# Designing a minibinder against a ribonucleotide reductase activating protein

The target is the anaerobic ribonucleoside-triphosphate reductase-activating protein from an unclassified Candidatus Dependentiae bacterium. Its site consists mostly of loops, with a little strand and helix.

Target sequence: MHGYIARICTSFIDYPDHTSIAIYLSGCSLRCPHCQNKELWEKENGTLMSLDQVLQKVKEHPLADSVVFLGGEPTDQMDFLIALCKEITAKTDKTIVLYTGREYEVLPHDLLKSLSLIVCGPYRQELHVDAWPASTNQRVFKKEAGQWKS

Starting binder, a helical minibinder of 67 residues: NYPYESPEIMERLQELKDIGEAFMLGKMSLEEYRKEARRLEKEVGGDLFFRRIYDHIQKIVRKFLAQ

This is the structural model for those sequences.
Amino acid sequence: MHGYIARICTSFIDYPDHTSIAIYLSGCSLRCPHCQNKELWEKENGTLMSLDQVLQKVKEHPLADSVVFLGGEPTDQMDFLIALCKEITAKTDKTIVLYTGREYEVLPHDLLKSLSLIVCGPYRQELHVDAWPASTNQRVFKKEAGQWKS
Amino acid sequence: NYPYESPEIMERLQELKDIGEAFMLGKMSLEEYRKEARRLEKEVGGDLFFRRIYDHIQKIVRKFLAQ
């Protein structure tokens, strides 16, 4: 199974108080106004990678305690995203964070099972704040004792 | 209070992560890691964001050493 990946890099800011591997998936159908990642709207601006290739990149970073999925829209590659989250959970001790322009209520349960934290909703520049998350419409969901809380 | 627009602090955090990983992967000695981590702390350790991540990384390295 393969997916389109734009970049894999360290993040100190996308999951507060954590050191993360950020995985940017290319491809996005949402077309949000003032999108800061327009180069990621087209899948083909990323590289096709297998589950095993991505997992190897994740394992190369023993100091990262987490994986953060960002990019265009990670849920536009839903089958790959779910499969990759399952592999990370099975083969590492890293927690998983998702940024999505979609609402929490439409996310499939198979995805939710693997996640520890979700930032839902599109970035809206007119609602920008100098904080995390970066716009006030975005909702944060955190899994505590097997239950999602916001 | 969104934490970061300092390119210098981000570069120093990247350095800290890289040497910590080099140590954990057996590519750098413990003494060399400690020397370089202390240098980074002296140079930018007054920055609150750097210090939070530095302390977090030191906890991870400490747990690795306890094995």
């Amino acid at each position: 199974m393969h997916g389109y990946i734009a970049r894999i890099c360290t993040s100190f800011i996308d999951y507060p108080d954590h050191t993360s591997i950020a995985i940017y998936l290319s491809g996005c159908s949402l077309r949000c106004p003032h999108c800061q990642n327009k180069e990621l709207w087209e899948k083909e601006n990323g590289t096709l990678m297998s589950l095993d290739q991505v997992l190897q990149k994740v394992k190369e970073h023993p100091l990262a305690d987490s994986v953060v999925f960002l990019g265009g829209e990670p849920t536009d590659q839903m089958d790959f995203l779910i499969a990759l989250c399952k592999e990370i959970t099975a083969k590492t001790d890293k927690t998983i964070v998702l940024y999505t322009g979609r609402e929490y209520e439409v996310l499939p349960h198979d995805l939710l099972k693997s996640l520890s934290l979700i930032v839902c909703g599109p970035y809206r520049q007119e609602l920008h704040v100098d904080a995390w998350p970066a716009s006030t419409n975005q909702r944060v969901f955190k899994k505590e004792a097997g239950q999602w809380k916001s | 209070n969104y934490p970061y627009e300092s390119p210098e602090i981000m570069e120093r955090l990247q350095e800290l992560k890289d040497i910590g990983e080099a140590f954990m992967l057996g590519k750098m000695s413990l003494e060399e890691y400690r020397k370089e981590a202390r240098r980074l702390e002296k140079e930018v350790g007054g920055d609150l964001f750097f210090r939070r991540i530095y302390d977090h990384i030191q906890k991870i390295v400490r747990k690795f050493l306890a094995q």

On the target, the site includes strand residues Thr10 and Thr19, loop residues Phe12 to His18, a second loop from His61 to Asp65, and a third from Asp130 to Trp132. Every structure and binding outcome here is computed, with no experimental measurement behind it. Each mutant makes one change to the incumbent, the best binder so far.

## Helix 1 and the N-terminal loop

We begin with Glu21 to Leu. The binder's glutamate lies along target His61, Pro62 and Leu63, hydrogen bonding to His61 and the Leu63 backbone. Predicted binding after this change is far weaker. No reliable pose emerges, plausibly because leucine can make neither bond.

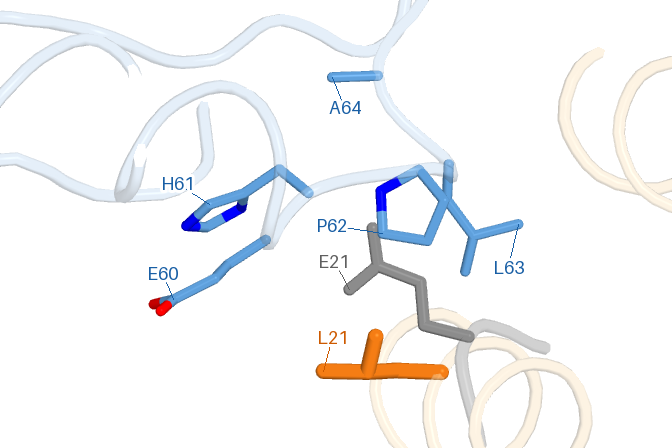
Glu21 to Leu beside target His61, Pro62 and Leu63, with the old side chain gray, the new one orange and target residues blue. Only one of the repeated predictions is pictured each time, with dashes for its possible hydrogen bonds; the text counts only contacts that most of the models share.

Binder Lys17 hydrogen bonds to target Thr10 and His61 and touches Phe12, Thr19 and Leu63. As for Lys17 to Arg, the binder ends up binding worse in the model. Arginine keeps only Thr10 and Leu63, although binder Ile57 picks up Thr19. Poorer coverage of this patch may outweigh the conserved charge.

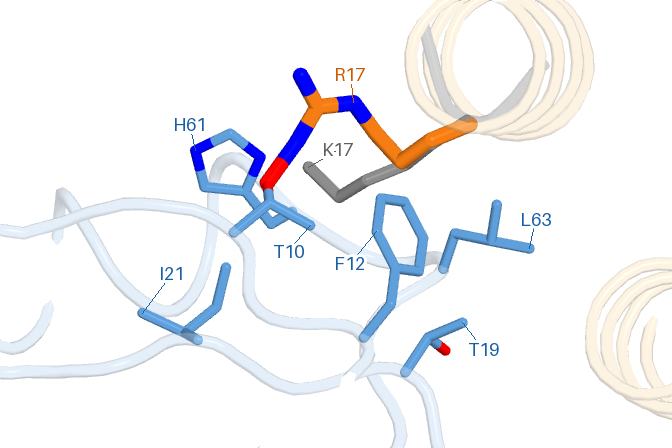
Lys17 to Arg, with target Thr10, Phe12, Thr19, His61 and Leu63.

In the binder's N-terminal loop, Tyr2 rests against target Trp132. Tyr2 to Leu is predicted to roughly preserve affinity. Leucine meets Asp130 instead, while binder Tyr4 and Met10 reach target Ile13 and Phe12. The aromatic pairing seems replaceable, and the incumbent stays.

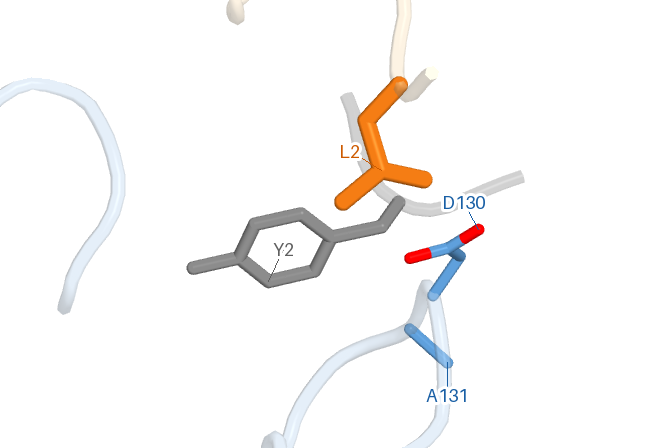
Tyr2 to Leu near target Asp130 and Ala131, with the old binder laid onto the new pose.

Glu21 to Gly removes the side chain that bonds to the target's His61 loop. Of the incumbent and this mutant, the better predicted binder is the incumbent, by far. The mutant cannot be placed with confidence. Glycine offers no side-chain bonds and may also loosen the helix.

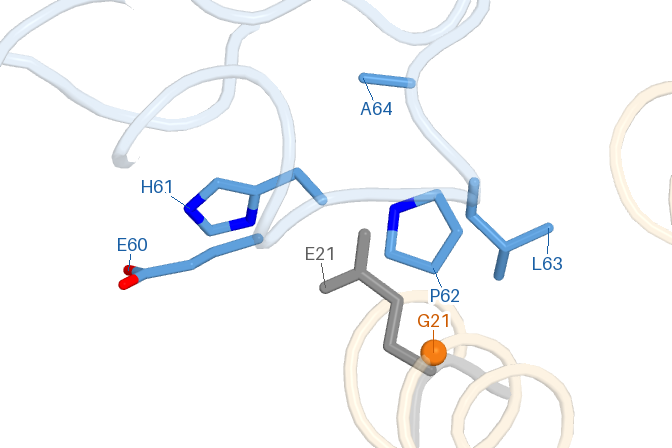
Glu21 to Gly, with the target segment from Glu60 to Ala64.

## Charged side chains across the interface

Arg52 to Tyr replaces a helix 3 residue that forms a salt bridge with target Asp17. Judged against the incumbent, the mutant's modelled hold is much looser. Its position on the target is uncertain, and the likely cause is that neutral tyrosine cannot complement the aspartate's charge.

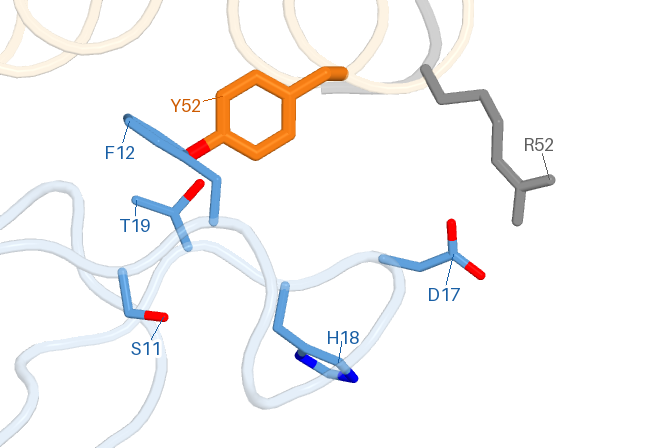
Arg52 to Tyr near target Asp17, His18 and Thr19, with the mutant laid onto the earlier design's pose.

Lys17 to Gln alters the binder residue spanning target Thr10, Phe12, Thr19, His61 and Leu63. Here the computed takeaway is that binding deteriorates. The pose shifts: glutamine bonds to the Phe12 backbone and touches Phe12 and Ile13, while binder Glu21 leaves His61 for Thr10. Losing the original fit probably costs more than these contacts repay.

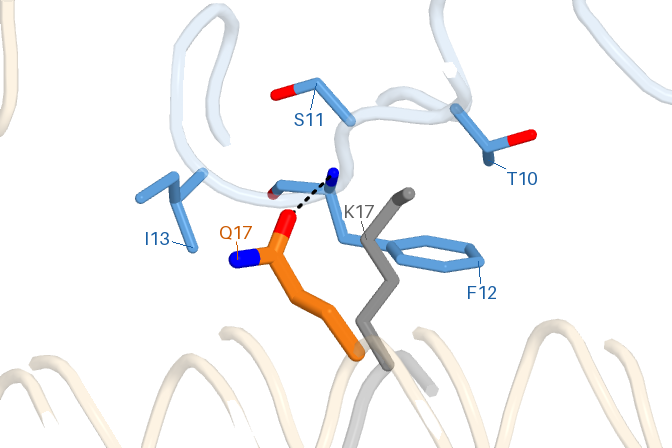
Lys17 to Gln beside target Thr10, Phe12 and Ile13, with the old binder laid onto the new pose.

Glu21 to Gln swaps the carboxylate that bonds to target His61 and Leu63 for an amide. Expected binding is weaker. Glutamine keeps the His61 bond and touches Pro62, but loses Leu63 and its backbone bond. The smaller penalty than with leucine or glycine suggests that a polar group recovers part of glutamate's role.

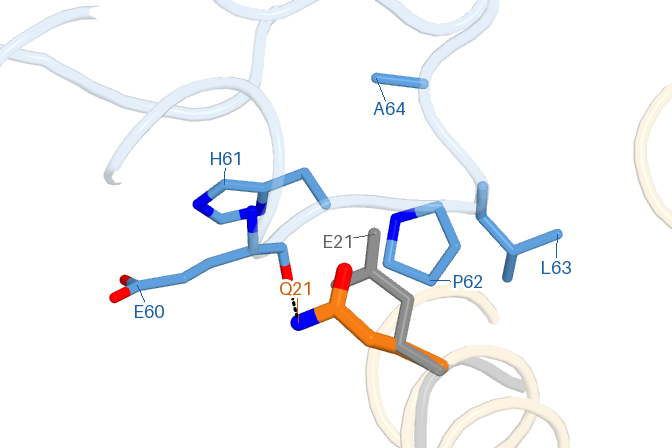
Glu21 to Gln, with target His61, Pro62 and Leu63.

## Around target Leu63 and Phe12

Binder Gly20, in helix 1, only grazes target Leu63. With Gly20 to Asn, the binder ends up binding far worse in the prediction. Asparagine does contact Leu63, but it probably crowds a close approach and puts a polar group against hydrocarbon.

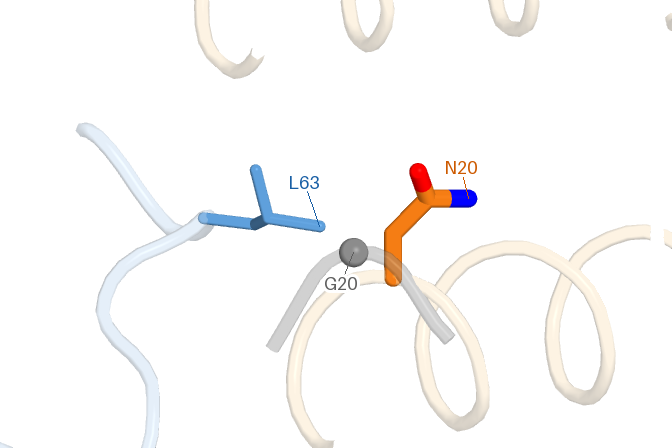
Gly20 to Asn, with target Leu63.

On the binder's helix 3, Phe49 leans against target Phe12. Phe49 to Asp is predicted to reduce affinity. Aspartate makes no lasting contact, as one might expect of a short, charged group facing an aromatic ring.

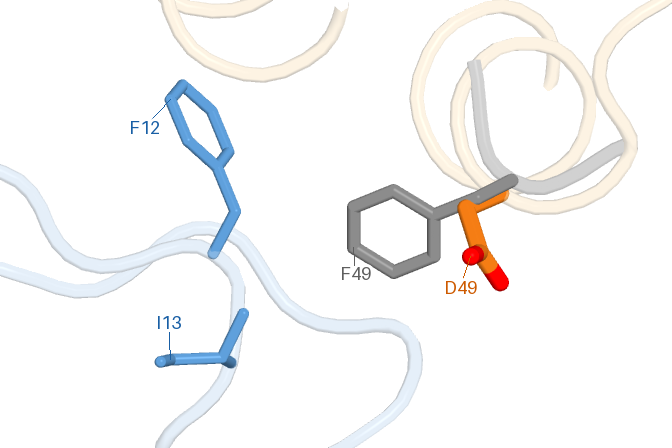
Phe49 to Asp, with target Phe12 and Ile13.

Further along that helix, Ile60 to Val shortens a side chain that touches target Leu63. Between incumbent and mutant, neither is clearly the better predicted binder. Valine still reaches Leu63, though binder Lys17 no longer does. The extra carbon appears dispensable, and the incumbent keeps isoleucine.

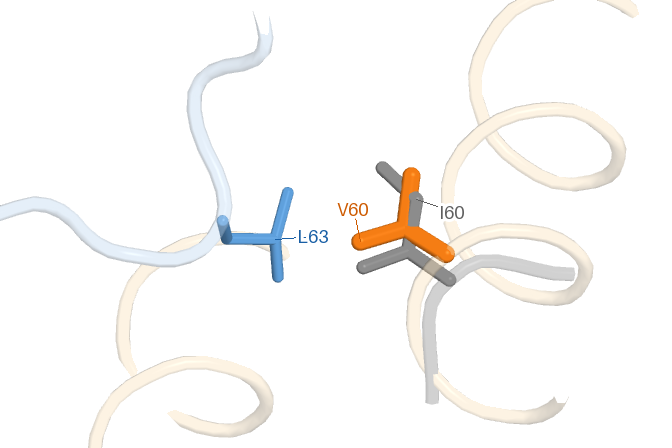
Ile60 to Val, with target Leu63.

## Helix 1 along the target's His61 loop

Glu21 to Val puts a branched hydrocarbon where the binder bonds to target His61 and Leu63. The mutant's computed hold is far looser than the incumbent's. Valine touches only Leu63, and binder Lys17 loses its bonds to Thr10 and His61. The disruption seems to spread through the neighboring polar contacts.

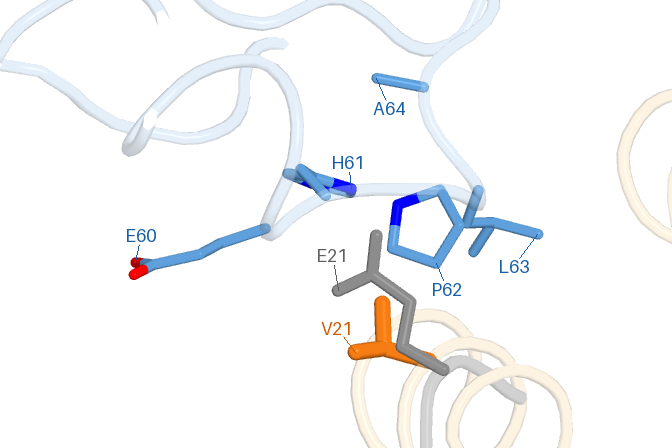
Glu21 to Val, with the target segment from Glu60 to Ala64.

Glu21 to Ala leaves a methyl group facing target His61, Pro62 and Leu63. The predicted takeaway is that binding deteriorates sharply. No dependable arrangement of the complex appears. Since alanine suits helices, the missing side-chain contacts explain this series better than helix stability does.

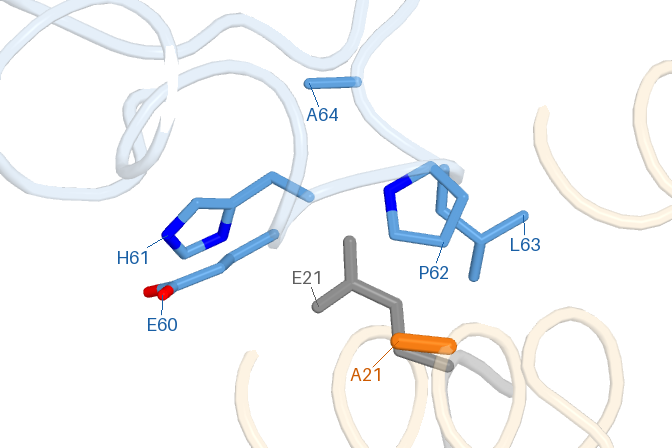
Glu21 to Ala, with target His61, Pro62 and Leu63.

One turn along the binder, Leu25 sits against target Pro62. Modelled binding after Leu25 to Ala is weaker. Alanine has no consistent partner, presumably because it is too short to reach the proline ring.

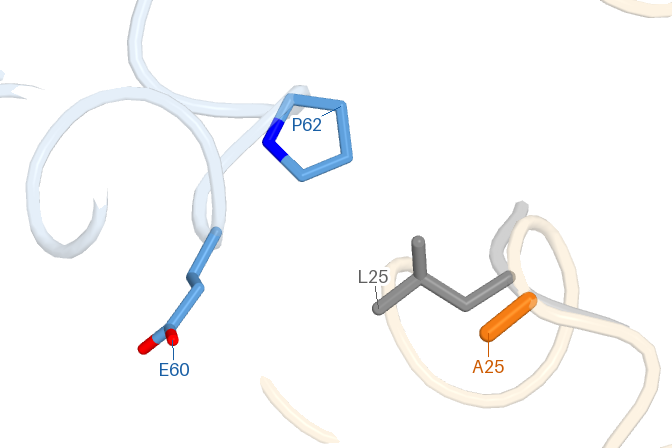
Leu25 to Ala, with target Glu60 and Pro62.

Gly20 to Trp adds a large ring system where the binder only brushes target Leu63. The binder is expected to end up binding much worse. Tryptophan touches Thr10, Phe12, Thr19 and Leu63, but the pose shifts, separating binder Leu13 from Phe12 and binder Lys17 from Thr10 and Thr19. As with asparagine, there seems to be too little room, so more contact need not mean a better fit.

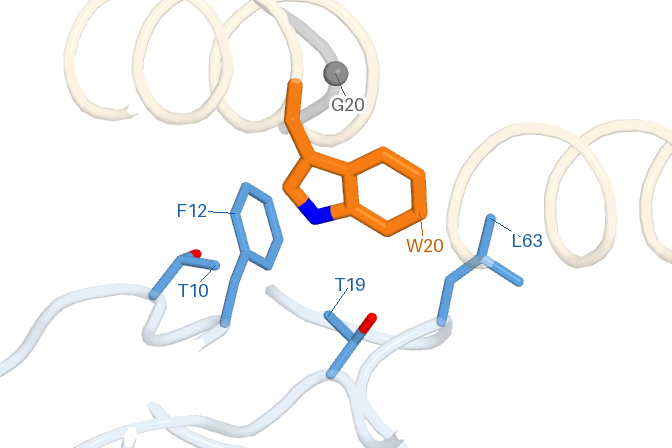
Gly20 to Trp among target Thr10, Phe12, Thr19 and Leu63, with the old binder laid onto the new pose.

## The patch around target Phe12 and Thr19

Binder Ile53, in helix 3, contacts target Phe12. Ile53 to Leu is predicted to enhance affinity, and this mutant becomes the incumbent. Leucine keeps Phe12, and binder Ile57 gains Thr19. Meanwhile binder Lys17 loses Thr19 and Leu63, and binder Ile60 loses Leu63. These contacts do not explain the gain, though leucine's different branching may fit better.

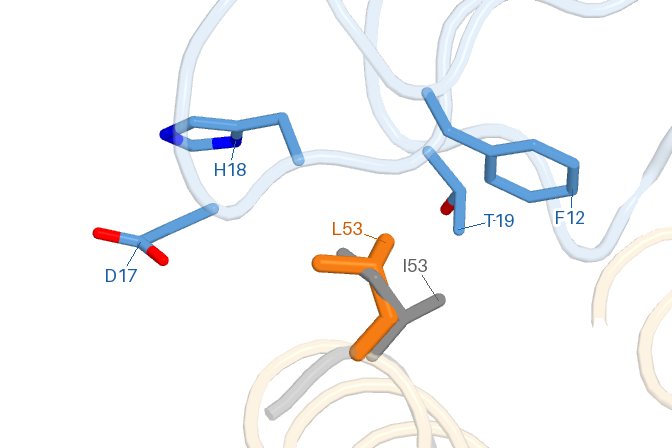
Ile53 to Leu, with target Phe12, Asp17, His18 and Thr19.

With Leu53 in place, binder Lys17 bonds to target Thr10 and His61 and touches Phe12. Now consider Lys17 to Arg again. Neither mutant nor incumbent is clearly the better binder in the model, so lysine stays. Arginine loses the His61 bond but keeps Thr10 and Phe12 and adds Leu63. Binder Ile60 regains Leu63, while binder Glu21 loses its backbone bond there. Keeping Phe12 may be why arginine is tolerated this time.

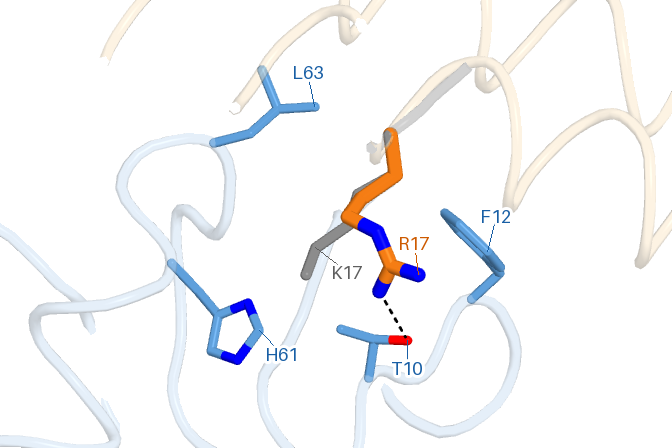
Lys17 to Arg in the Leu53 binder, with target Thr10, Phe12, His61 and Leu63.

Lys17 to Phe puts an aromatic ring in place of the binder side chain that bonds to target Thr10 and His61. Judged against the incumbent, the mutant's predicted hold is firmer, and the change is kept. The ring contacts Thr10, Phe12, Thr19, Leu63 and Ala64. Binder Gln14 now bonds to Thr10 and touches Phe12, and binder Ile60 returns to Leu63. Covering this largely nonpolar patch appears to matter more than lysine's charge or hydrogen bonds.

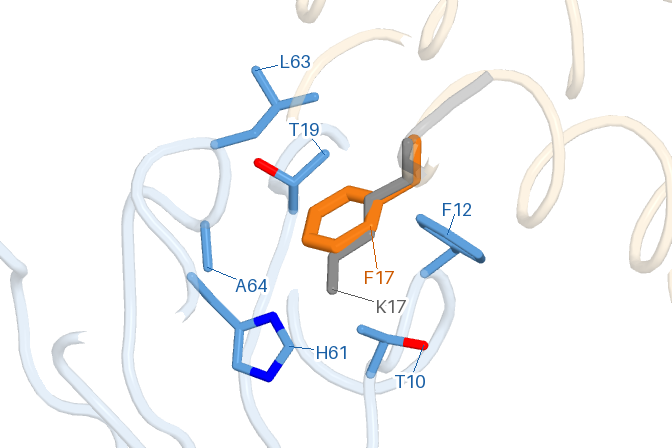
Lys17 to Phe, with target Thr10, Phe12, Thr19, His61, Leu63 and Ala64.

## What the target asks of a binder

The best design carries Ile53 to Leu and Lys17 to Phe. Its interface is modelled with confidence, and it is predicted to bind far better than the starting binder.

Final sequence: NYPYESPEIMERLQELFDIGEAFMLGKMSLEEYRKEARRLEKEVGGDLFFRRLYDHIQKIVRKFLAQ

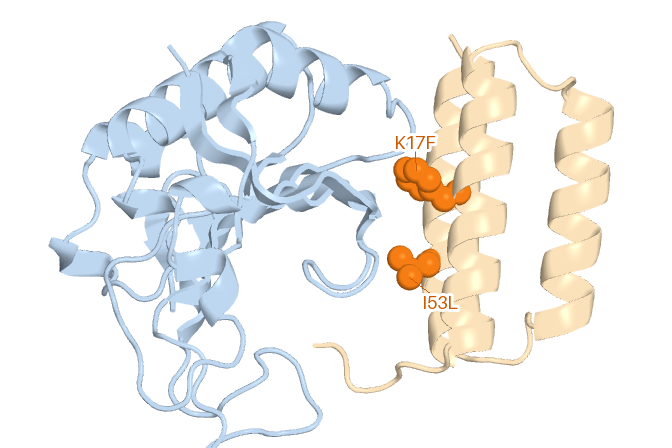
The whole final complex, with the target pale blue, the binder pale orange and the changed side chains, Phe17 and Leu53, as orange spheres.

The predictions favor a nonpolar center with specific polar contacts around it. Binder Phe17 spans the surface between target Phe12 and Leu63, Phe49 and Leu53 cover Phe12, and Leu25 reaches Pro62. The polar anchors are binder Glu21, bonded to target His61 and the Leu63 backbone, and binder Arg52, paired with target Asp17. Binder positions 2 and 60 tolerate the nonpolar alternatives tried.

The predictions argue against replacing Glu21, even with glutamine, or giving up Arg52's salt bridge. They also disfavor a short or charged residue in place of Phe49, trimming Leu25, and adding bulk at position 20, where glycine appears to let helix 1 sit close to the target.